Scientist: The target is a putative periplasmic or secreted lipoprotein from unclassified Variovorax.
Target sequence, possibly one domain of the protein: MNPDIQLRHDVFAQLNWDPAVNACDVDVRVTNGVVTLVGRVADEAQRAAAERAARRTEGLTTLLNGLTVRPAAVIAR
Starting nanobody, with both chains numbered sequentially as shown: QVQLVESGGGLVQAGGSLRLSCTASGRTISDFPMAWFRQAPGKEREFLATVMGSSGRTYYMDSVKGRFTISRDKGKNTVYLQMDSLKPEDTAVYYCTALEIFPGPKFYWGQGTQVTVSS

Predicted structure:
């Protein structure tokens, strides 16, 4: 069993369970127990919600939030 | 294709207990994370608890931690929610959900089972 792969899957599940999070453009990378969120979200509330959801994961010790914010007007048009 | 059927709901007095069951048919779901949600009238659907796929790790939201226990019987393709110390605020329709993470997230929902807690 690779603990990084298992941790990555568990973080993905937490992101998808949380109704406050749109994880469509979010990826999760895990190396030696360090979890990094990468990708784009609509606003800072989404960025914070994604971090909060990921931190619910049992066994998570280090989280790096690399998500960037895409302005909603640009996404819609 | 995965079909989920919840059972075990009903009417119970505050302080009581219920055990919900969610049985899957179609594909083997032992590797899928499973979760319980609930929705009270006029409120948004609330995530309660999850049991992870192959790891079997569990997580509980603070509102139910210590009172609810999620468990899985892989031999019966069934996930349970043991609900103890029930409060009127727990009154809702309870939904079982399975998550197929790869190749892309796909949610499978049951039709729900009503839990009513009277004071």
């Amino acid at each position: 069993m690779n603990p990084d792969i298992q941790l990555r899957h568990d973080v993905f599940a937490q992101l998808n369970w949380d109704p406050a999070v749109n994880a469509c453009d979010v990826d999760v990378r895990v190396t030696n127990g360090v979890v990094t969120l990468v990708g784009r979200v609509a606003d800072e509330a989404q960025r914070a919600a994604a971090e909060r959801a990921a931190r619910r994961t049992e066994g998570l010790t280090t989280l790096l939030n690399g998500l960037t914010v895409r302005p909603a007007a640009v996404i819609a048009r | 294709q995965v079909q989920l059927v919840e059972s075990g709901g009903g009417l119970v007095q505050a302080g009581g207990s219920l055990r919900l069951s969610c049985t899957a048919s179609g594909r083997t779901i032992s590797d899928f994370p499973m979760a319980w949600f609930r929705q009270a009238p006029g409120k948004e659907r609330e995530f309660l608890a999850t049991v992870m796929g192959s790891s079997g790790r569990t997580y509980y939201m603070d509102s139910v931690k210590g009172r609810f226990t999620i468990s899985r019987d892989k031999g019966k393709n069934t996930v349970y929610l043991q609900m103890d110390s029930l409060k009127p605020e727990d009154t809702a329709v309870y939904y079982c959900t399975a998550l197929e993470i790869f190749p892309g997230p796909k949610f499978y929902w049951g039709q729900g089972t009503q839990v009513t807690v009277s004071s």
Every structure and every binding outcome we discuss is the output of a prediction model; none has been measured in an assay.

Scientist: The first round makes two replacements in the nanobody: threonine in place of Ala35 in CDR1, and tryptophan in place of Phe107 in CDR3. Ala35 rests against the target's Trp17, and Phe107 touches the target's Asn16 and Trp17. What happens?

Colleague: The pair is predicted to bind much worse than the parent sequence, which stays as it is. The model can't place the variant reliably, so there are no new contacts to read. Both new side chains are larger than the old ones, so crowding around the target's Trp17 is a plausible cause, though the round can't say which replacement matters more.

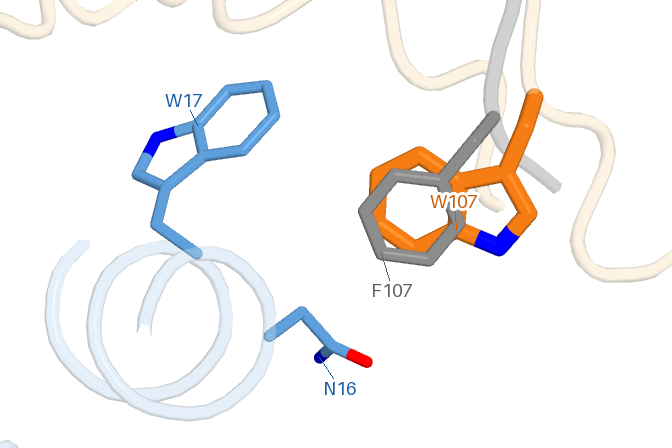
Tryptophan in place of Phe107, laid onto the earlier design's pose, with the old side chain in gray, the new one in orange and the target's Asn16 and Trp17 in blue. Dashes in these pictures mark polar contacts in a single prediction; only those that persist from model to model count as bonds in the text.

Scientist: Next come two neighbors in CDR3: leucine in place of Ala98 and lysine in place of Leu99. Ala98 makes only slight contact with the target's Trp17, while Leu99 sits against the target's Ala13, Asn16 and Trp17.

Colleague: Predicted affinity falls sharply, and the parent sequence is kept. Again no dependable position emerges for the changed residues. Lysine brings a positive charge to a spot where leucine met mostly nonpolar surface, which probably hurts, but the added bulk at position 98 may contribute too.

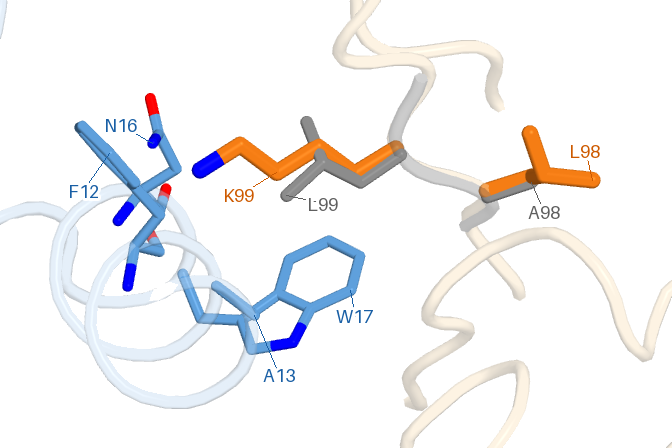
Leucine in place of Ala98 and lysine in place of Leu99, laid onto the earlier design's pose, with the target's Phe12, Ala13, Asn16 and Trp17.

Scientist: This round puts glycine in place of Ser55 in CDR2 and aspartate in place of Phe107 in CDR3. Ser55 touches the target's Gln6; Phe107 has the same Asn16 and Trp17 contacts as before. How does it compare?

Colleague: It is computed to be highly unfavorable, so neither replacement is carried forward. The predicted complex is too uncertain to show what the new residues touch. Swapping an aromatic ring for a small negative charge beside the target's Trp17 is the likelier problem, although the loss of the serine hydroxyl can't be excluded.

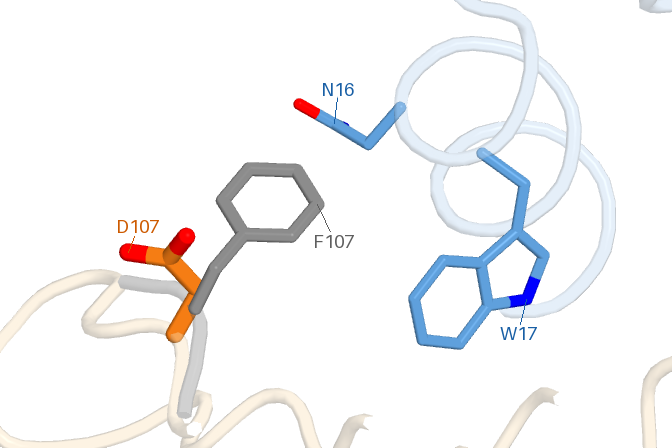
Aspartate in place of Phe107, laid onto the earlier design's pose, with the target's Asn16 and Trp17.

Scientist: Now tryptophan in place of Tyr59 in CDR2, together with tyrosine in place of Thr97 in CDR3. Tyr59 lies against the target's Arg56, and Thr97 against the target's Trp17.

Colleague: The double variant underperforms the parent sequence in silico by a wide margin. The model settles on no convincing arrangement for either residue. Each replacement adds size, and tyrosine is far larger than threonine, so a lack of room near the target's Trp17 may be part of the reason.

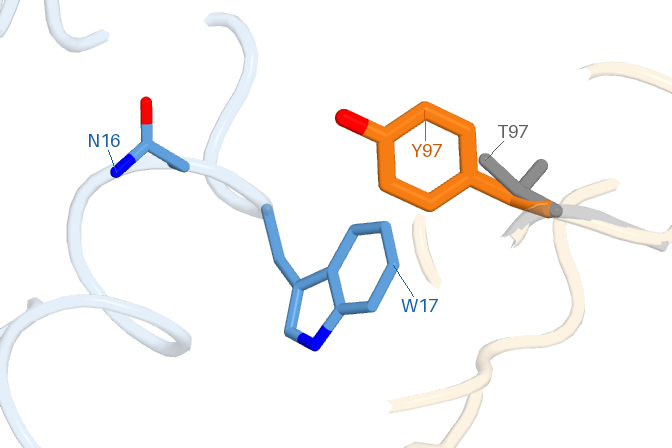
Tyrosine in place of Thr97, laid onto the earlier design's pose, with the target's Asn16 and Trp17.

Scientist: Two CDR2 positions change in this round: lysine replaces Ser55, which touches the target's Gln6, and histidine replaces Tyr59, which touches the target's Arg56. Does the parent sequence change?

Colleague: No. The variant is predicted to bind more weakly, a plain loss but not one of the large ones. Its contacts can't be read with confidence. Lysine is much longer than serine and charged, which may not suit a place where a small side chain sat, but the histidine could equally be responsible.

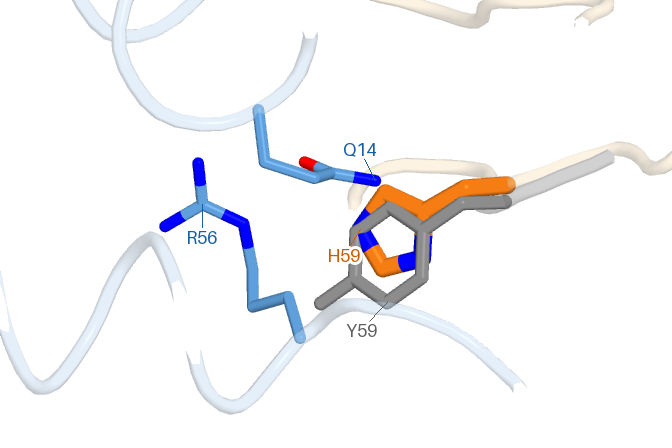
Histidine in place of Tyr59, with the target's Gln14 and Arg56.

Scientist: Position 59 comes up again, with glutamine in place of Tyr59 and isoleucine in place of Ala98. The tyrosine contacts the target's Arg56, and the alanine only grazes the target's Trp17.

Colleague: The prediction is much worse binding, and the parent sequence stands. No new contact can be trusted here either. Isoleucine, like the leucine tried earlier at position 98, is bulkier than alanine, so tight space there is one possible explanation. Both tests of position 98 came with a partner, so it stays a suspicion.

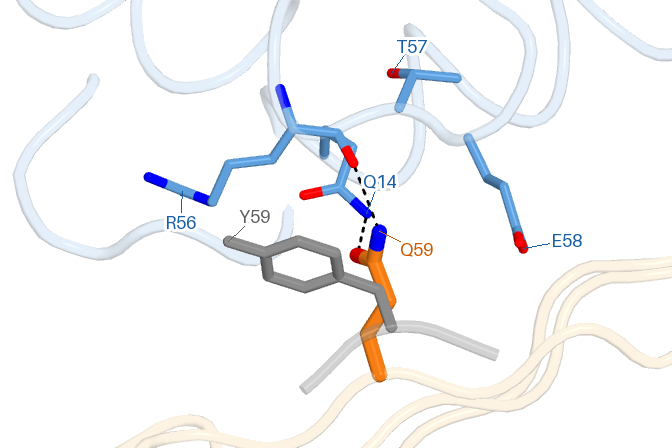
Glutamine in place of Tyr59, with the target's Gln14, Arg56, Thr57 and Glu58.

Scientist: Here is a single replacement: methionine in place of Tyr59, the CDR2 residue that touches the target's Arg56. What does it do alone?

Colleague: Alone, it is predicted to bind far more weakly than the parent sequence. With no partner, the loss belongs to this replacement, at least in this sequence background. The model offers no reliable new contacts, and the old contact with the target's Arg56 is too little to explain so large a drop.

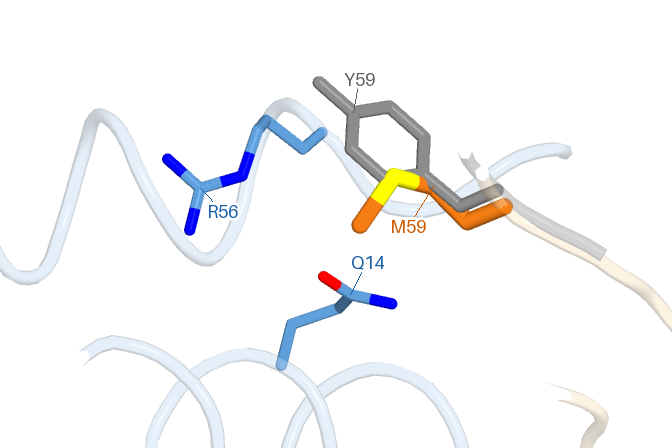
Methionine in place of Tyr59, with the target's Gln14 and Arg56.

Scientist: Back in CDR3, glutamine takes the place of Thr97, and phenylalanine the place of Leu99. Thr97 touches the target's Trp17; Leu99 touches the target's Ala13, Asn16 and Trp17.

Colleague: This pair is computed to be strongly unfavorable and is dropped. Where the new side chains would sit remains unclear. Phenylalanine keeps the nonpolar character of leucine, so polarity isn't the issue at position 99. Both replacements are larger than the originals, which again suggests limited space.

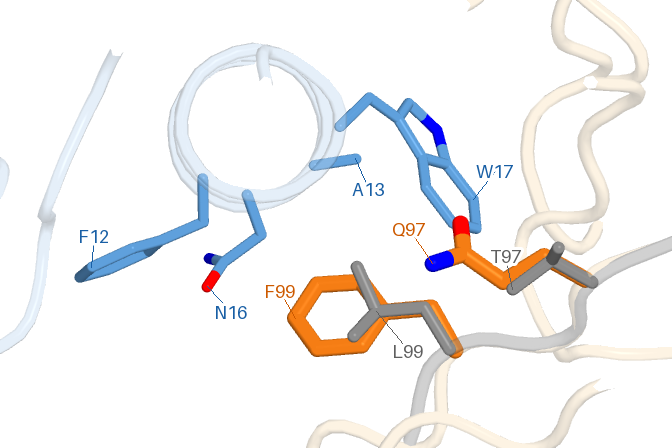
Glutamine in place of Thr97 and phenylalanine in place of Leu99, laid onto the earlier design's pose, with the target's Phe12, Ala13, Asn16 and Trp17.

Scientist: The next round combines glycine in place of Ser54 in CDR2 with methionine in place of Phe102 in CDR3. Ser54 has only marginal contact with the target's Gln6. Phe102 covers the target's Arg8, His9 and Phe12.

Colleague: Predicted affinity falls, by a moderate amount, and the parent sequence is unchanged. The modelled interface is not firm enough to interpret. Methionine is nonpolar but has no aromatic ring to set against the target's His9 and Phe12, which may account for some of the loss.

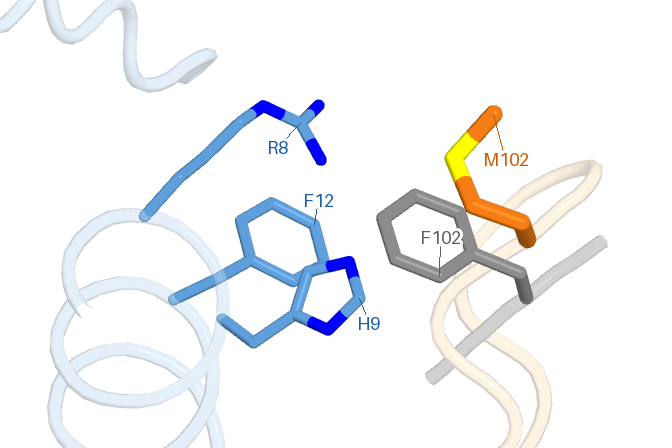
Methionine in place of Phe102, with the target's Arg8, His9 and Phe12.

Scientist: What about methionine in place of Thr50 and isoleucine in place of Ser55, both in CDR2? Thr50 hydrogen-bonds to the target's Trp17 and also lies against it; Ser55 touches the target's Gln6.

Colleague: It is predicted to bind much worse. The model gives no solid view of the replaced residues. Both lose a hydroxyl, and methionine can't replace the hydrogen bond threonine's hydroxyl can offer, so lost polarity is a reasonable inference. The two effects can't be separated.

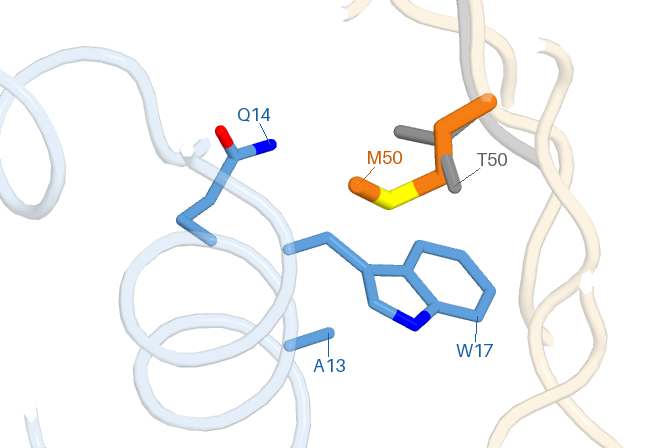
Methionine in place of Thr50, with the target's Ala13, Gln14 and Trp17.

Scientist: Now isoleucine in place of Ser54, with its slight contact to the target's Gln6, and lysine in place of Phe102, which touches the target's Arg8, His9 and Phe12.

Colleague: The variant underperforms in silico, again by a moderate amount, so the parent sequence holds. Its contacts stay unresolved. Lysine gives up the aromatic ring and brings a positive charge toward the target's Arg8, also positive, so repulsion is a likely contributor.

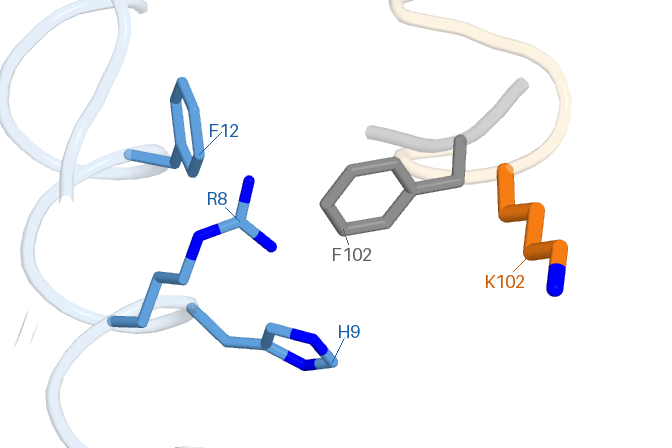
Lysine in place of Phe102, laid onto the earlier design's pose, with the target's Arg8, His9 and Phe12.

Scientist: Suppose phenylalanine replaces Ser54, and leucine replaces Phe107. The serine barely meets the target's Gln6, while Phe107 sits on the target's Asn16 and Trp17.

Colleague: That is predicted to bind worse, though not drastically, and it isn't kept. There is no trustworthy picture of the new contacts. Leucine stays nonpolar but lacks the ring that faced the target's Trp17, a plausible weakness, with the large phenylalanine at position 54 as the other candidate.

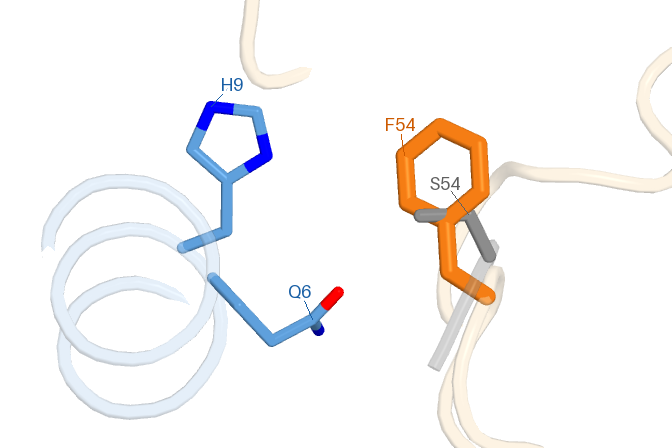
Phenylalanine in place of Ser54, with the target's Gln6 and His9.

Scientist: Another single replacement: leucine in place of Ile101 in CDR3. The isoleucine touches the target's Phe12. Does such a small change matter?

Colleague: It does: the variant is predicted to bind far more tightly and becomes the new parent sequence. Leu101 keeps the contact with the target's Phe12 and adds the target's His9, while the binder's Pro105 now touches the target's Asn16. The two side chains are equally nonpolar and the same size, so the different branching of leucine probably allows the better fit.

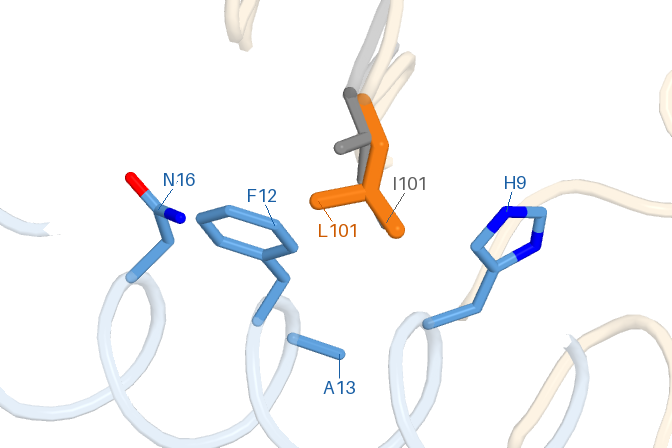
Leucine in place of Ile101, with the target's His9, Phe12, Ala13 and Asn16.

Scientist: On that background, glutamine replaces Ser54 and methionine replaces Tyr59. Ser54 now touches the target's Met1, and Tyr59 still touches the target's Arg56. Methionine at 59 has been tried before; what happens here?

Colleague: This time the pair outperforms the parent sequence in silico, by a clear margin, and both replacements are carried forward. Gln54 keeps the contact with the target's Met1. Met59 keeps the target's Arg56 and adds the target's Gln14, and Leu101 gains the target's Ala13. Methionine's outcome at 59 evidently depends on its surroundings: leucine at 101, glutamine at 54 or both may make the difference.

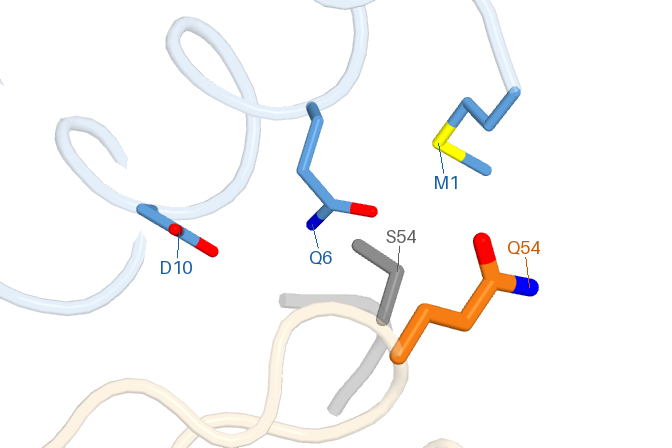
Glutamine in place of Ser54, with the target's Met1, Gln6 and Asp10.

Scientist: Next, asparagine in place of Arg57 in CDR2, and tyrosine in place of Lys106 in CDR3. Arg57 forms a salt bridge with the target's Asp10, hydrogen-bonds to the backbone of the target's Glu58 and lies against that residue. Lys106 has no lasting contact with the target.

Colleague: Predicted affinity rises, a clear gain, and this pair joins the parent sequence. Asn57 hydrogen-bonds to the target's Asp10 and still touches the target's Glu58, but the salt bridge is gone. Tyr106 makes no stable target contact either. The contacts alone don't explain the gain, and it can't be assigned to one replacement.

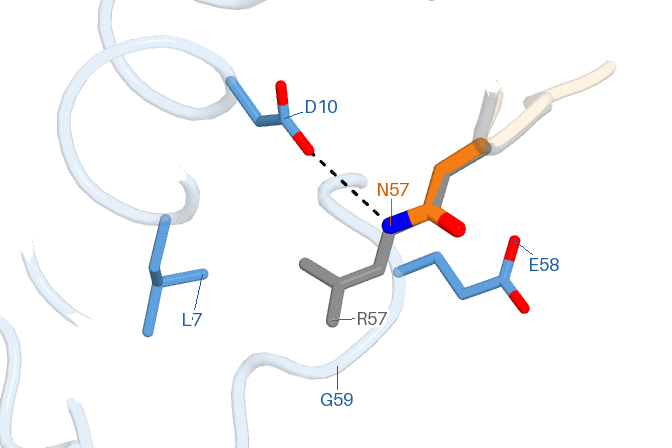
Asparagine in place of Arg57, with the target's Leu7, Asp10, Glu58 and Gly59.

Scientist: Now leucine alone in place of Pro105, the CDR3 residue that touches the target's Asn16.

Colleague: It is computed to be unfavorable, a moderate loss, and proline stays. Leu105 still touches the target's Asn16, but contacts elsewhere disappear: Asn57's hydrogen bond to the target's Asp10, Leu99's contact with the target's Asn16 and Leu101's with the target's Ala13. Leucine is more flexible than proline, which may leave the loop less well held.

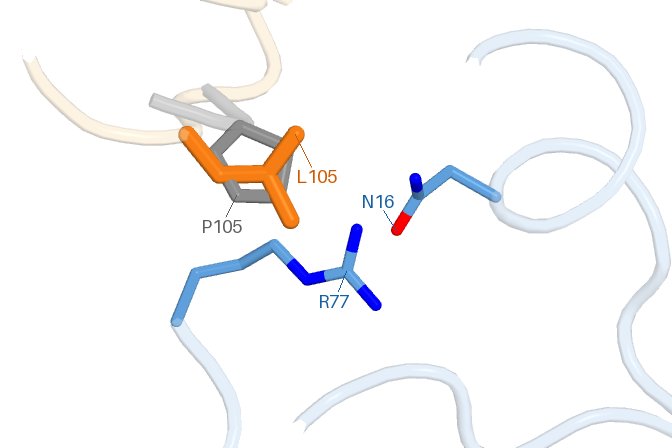
Leucine in place of Pro105, with the target's Asn16 and Arg77.

Scientist: And isoleucine in place of Pro33 in CDR1, with tyrosine in place of Phe102 in CDR3? Pro33 touches the target's Ala13 and Trp17; Phe102 now touches the target's His9 and Phe12.

Colleague: The pair is predicted to bind much worse, and the parent sequence survives. The model loses a confident placement for both residues. Tyrosine keeps the ring but adds a polar hydroxyl, which may suit the target's Phe12 poorly; the change from proline could matter as much.

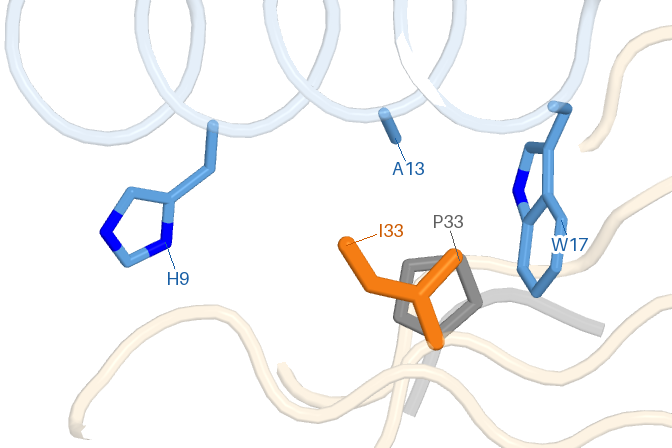
Isoleucine in place of Pro33, with the target's His9, Ala13 and Trp17.

Scientist: Which sequence comes out on top, then?

Colleague: The one carrying Gln54, Asn57, Met59, Leu101 and Tyr106. It is predicted to bind far better than the starting nanobody, with a confidently modelled interface.
Final nanobody sequence: QVQLVESGGGLVQAGGSLRLSCTASGRTISDFPMAWFRQAPGKEREFLATVMGQSGNTMYMDSVKGRFTISRDKGKNTVYLQMDSLKPEDTAVYYCTALELFPGPYFYWGQGTQVTVSS

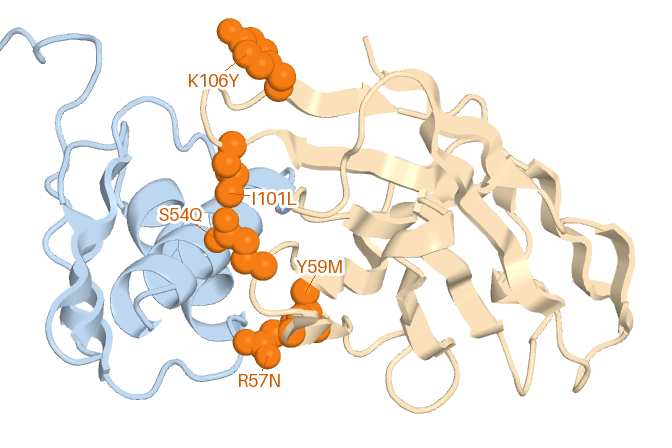
The whole final complex, with the target in pale blue, the binder in pale orange and the side chains that differ from the start as orange spheres.

Scientist: What does this target want from a binder?

Colleague: The predictions favor a snug, mostly nonpolar surface around the target's Trp17. Pro33, Ala35, Phe37, Phe47, Thr50, Thr97, Leu99 and Phe107 all touch it, and Thr50 adds a hydrogen bond. Phe37 and Phe47 are never varied, so their importance is only inferred. Phenylalanine is the best residue seen at 107, ahead of tryptophan, aspartate and leucine, and leucine is the best at 99, ahead of lysine and phenylalanine. Those replacements all came with partners, so the preferences are provisional.

Scientist: And away from the tryptophan?

Colleague: Position 101 gives the clearest lesson: leucine is favored over isoleucine, alone and by a wide margin, touching the target's His9, Phe12 and Ala13 in the final model. Phenylalanine at 102 covers the first two, and methionine, lysine and tyrosine all do worse there, each with a partner. Proline is favored over leucine at 105, tested alone. At the polar edge, Gln54 reaches the target's Met1 and His9, while Ser55 and Asn57 hydrogen-bond to the target's Asp10. Glycine, lysine and isoleucine at 55 all sit in losing pairs.

Scientist: What should a designer avoid?

Colleague: Charge in the nonpolar center, and extra bulk at 35, 97 and 98, though no round isolates those positions. Be wary, too, of judging a residue from one background: methionine at 59 is predicted to be harmful in the starting sequence, yet belongs to a favorable pair once leucine is at 101. It is worth retesting such a position after the interface around it improves.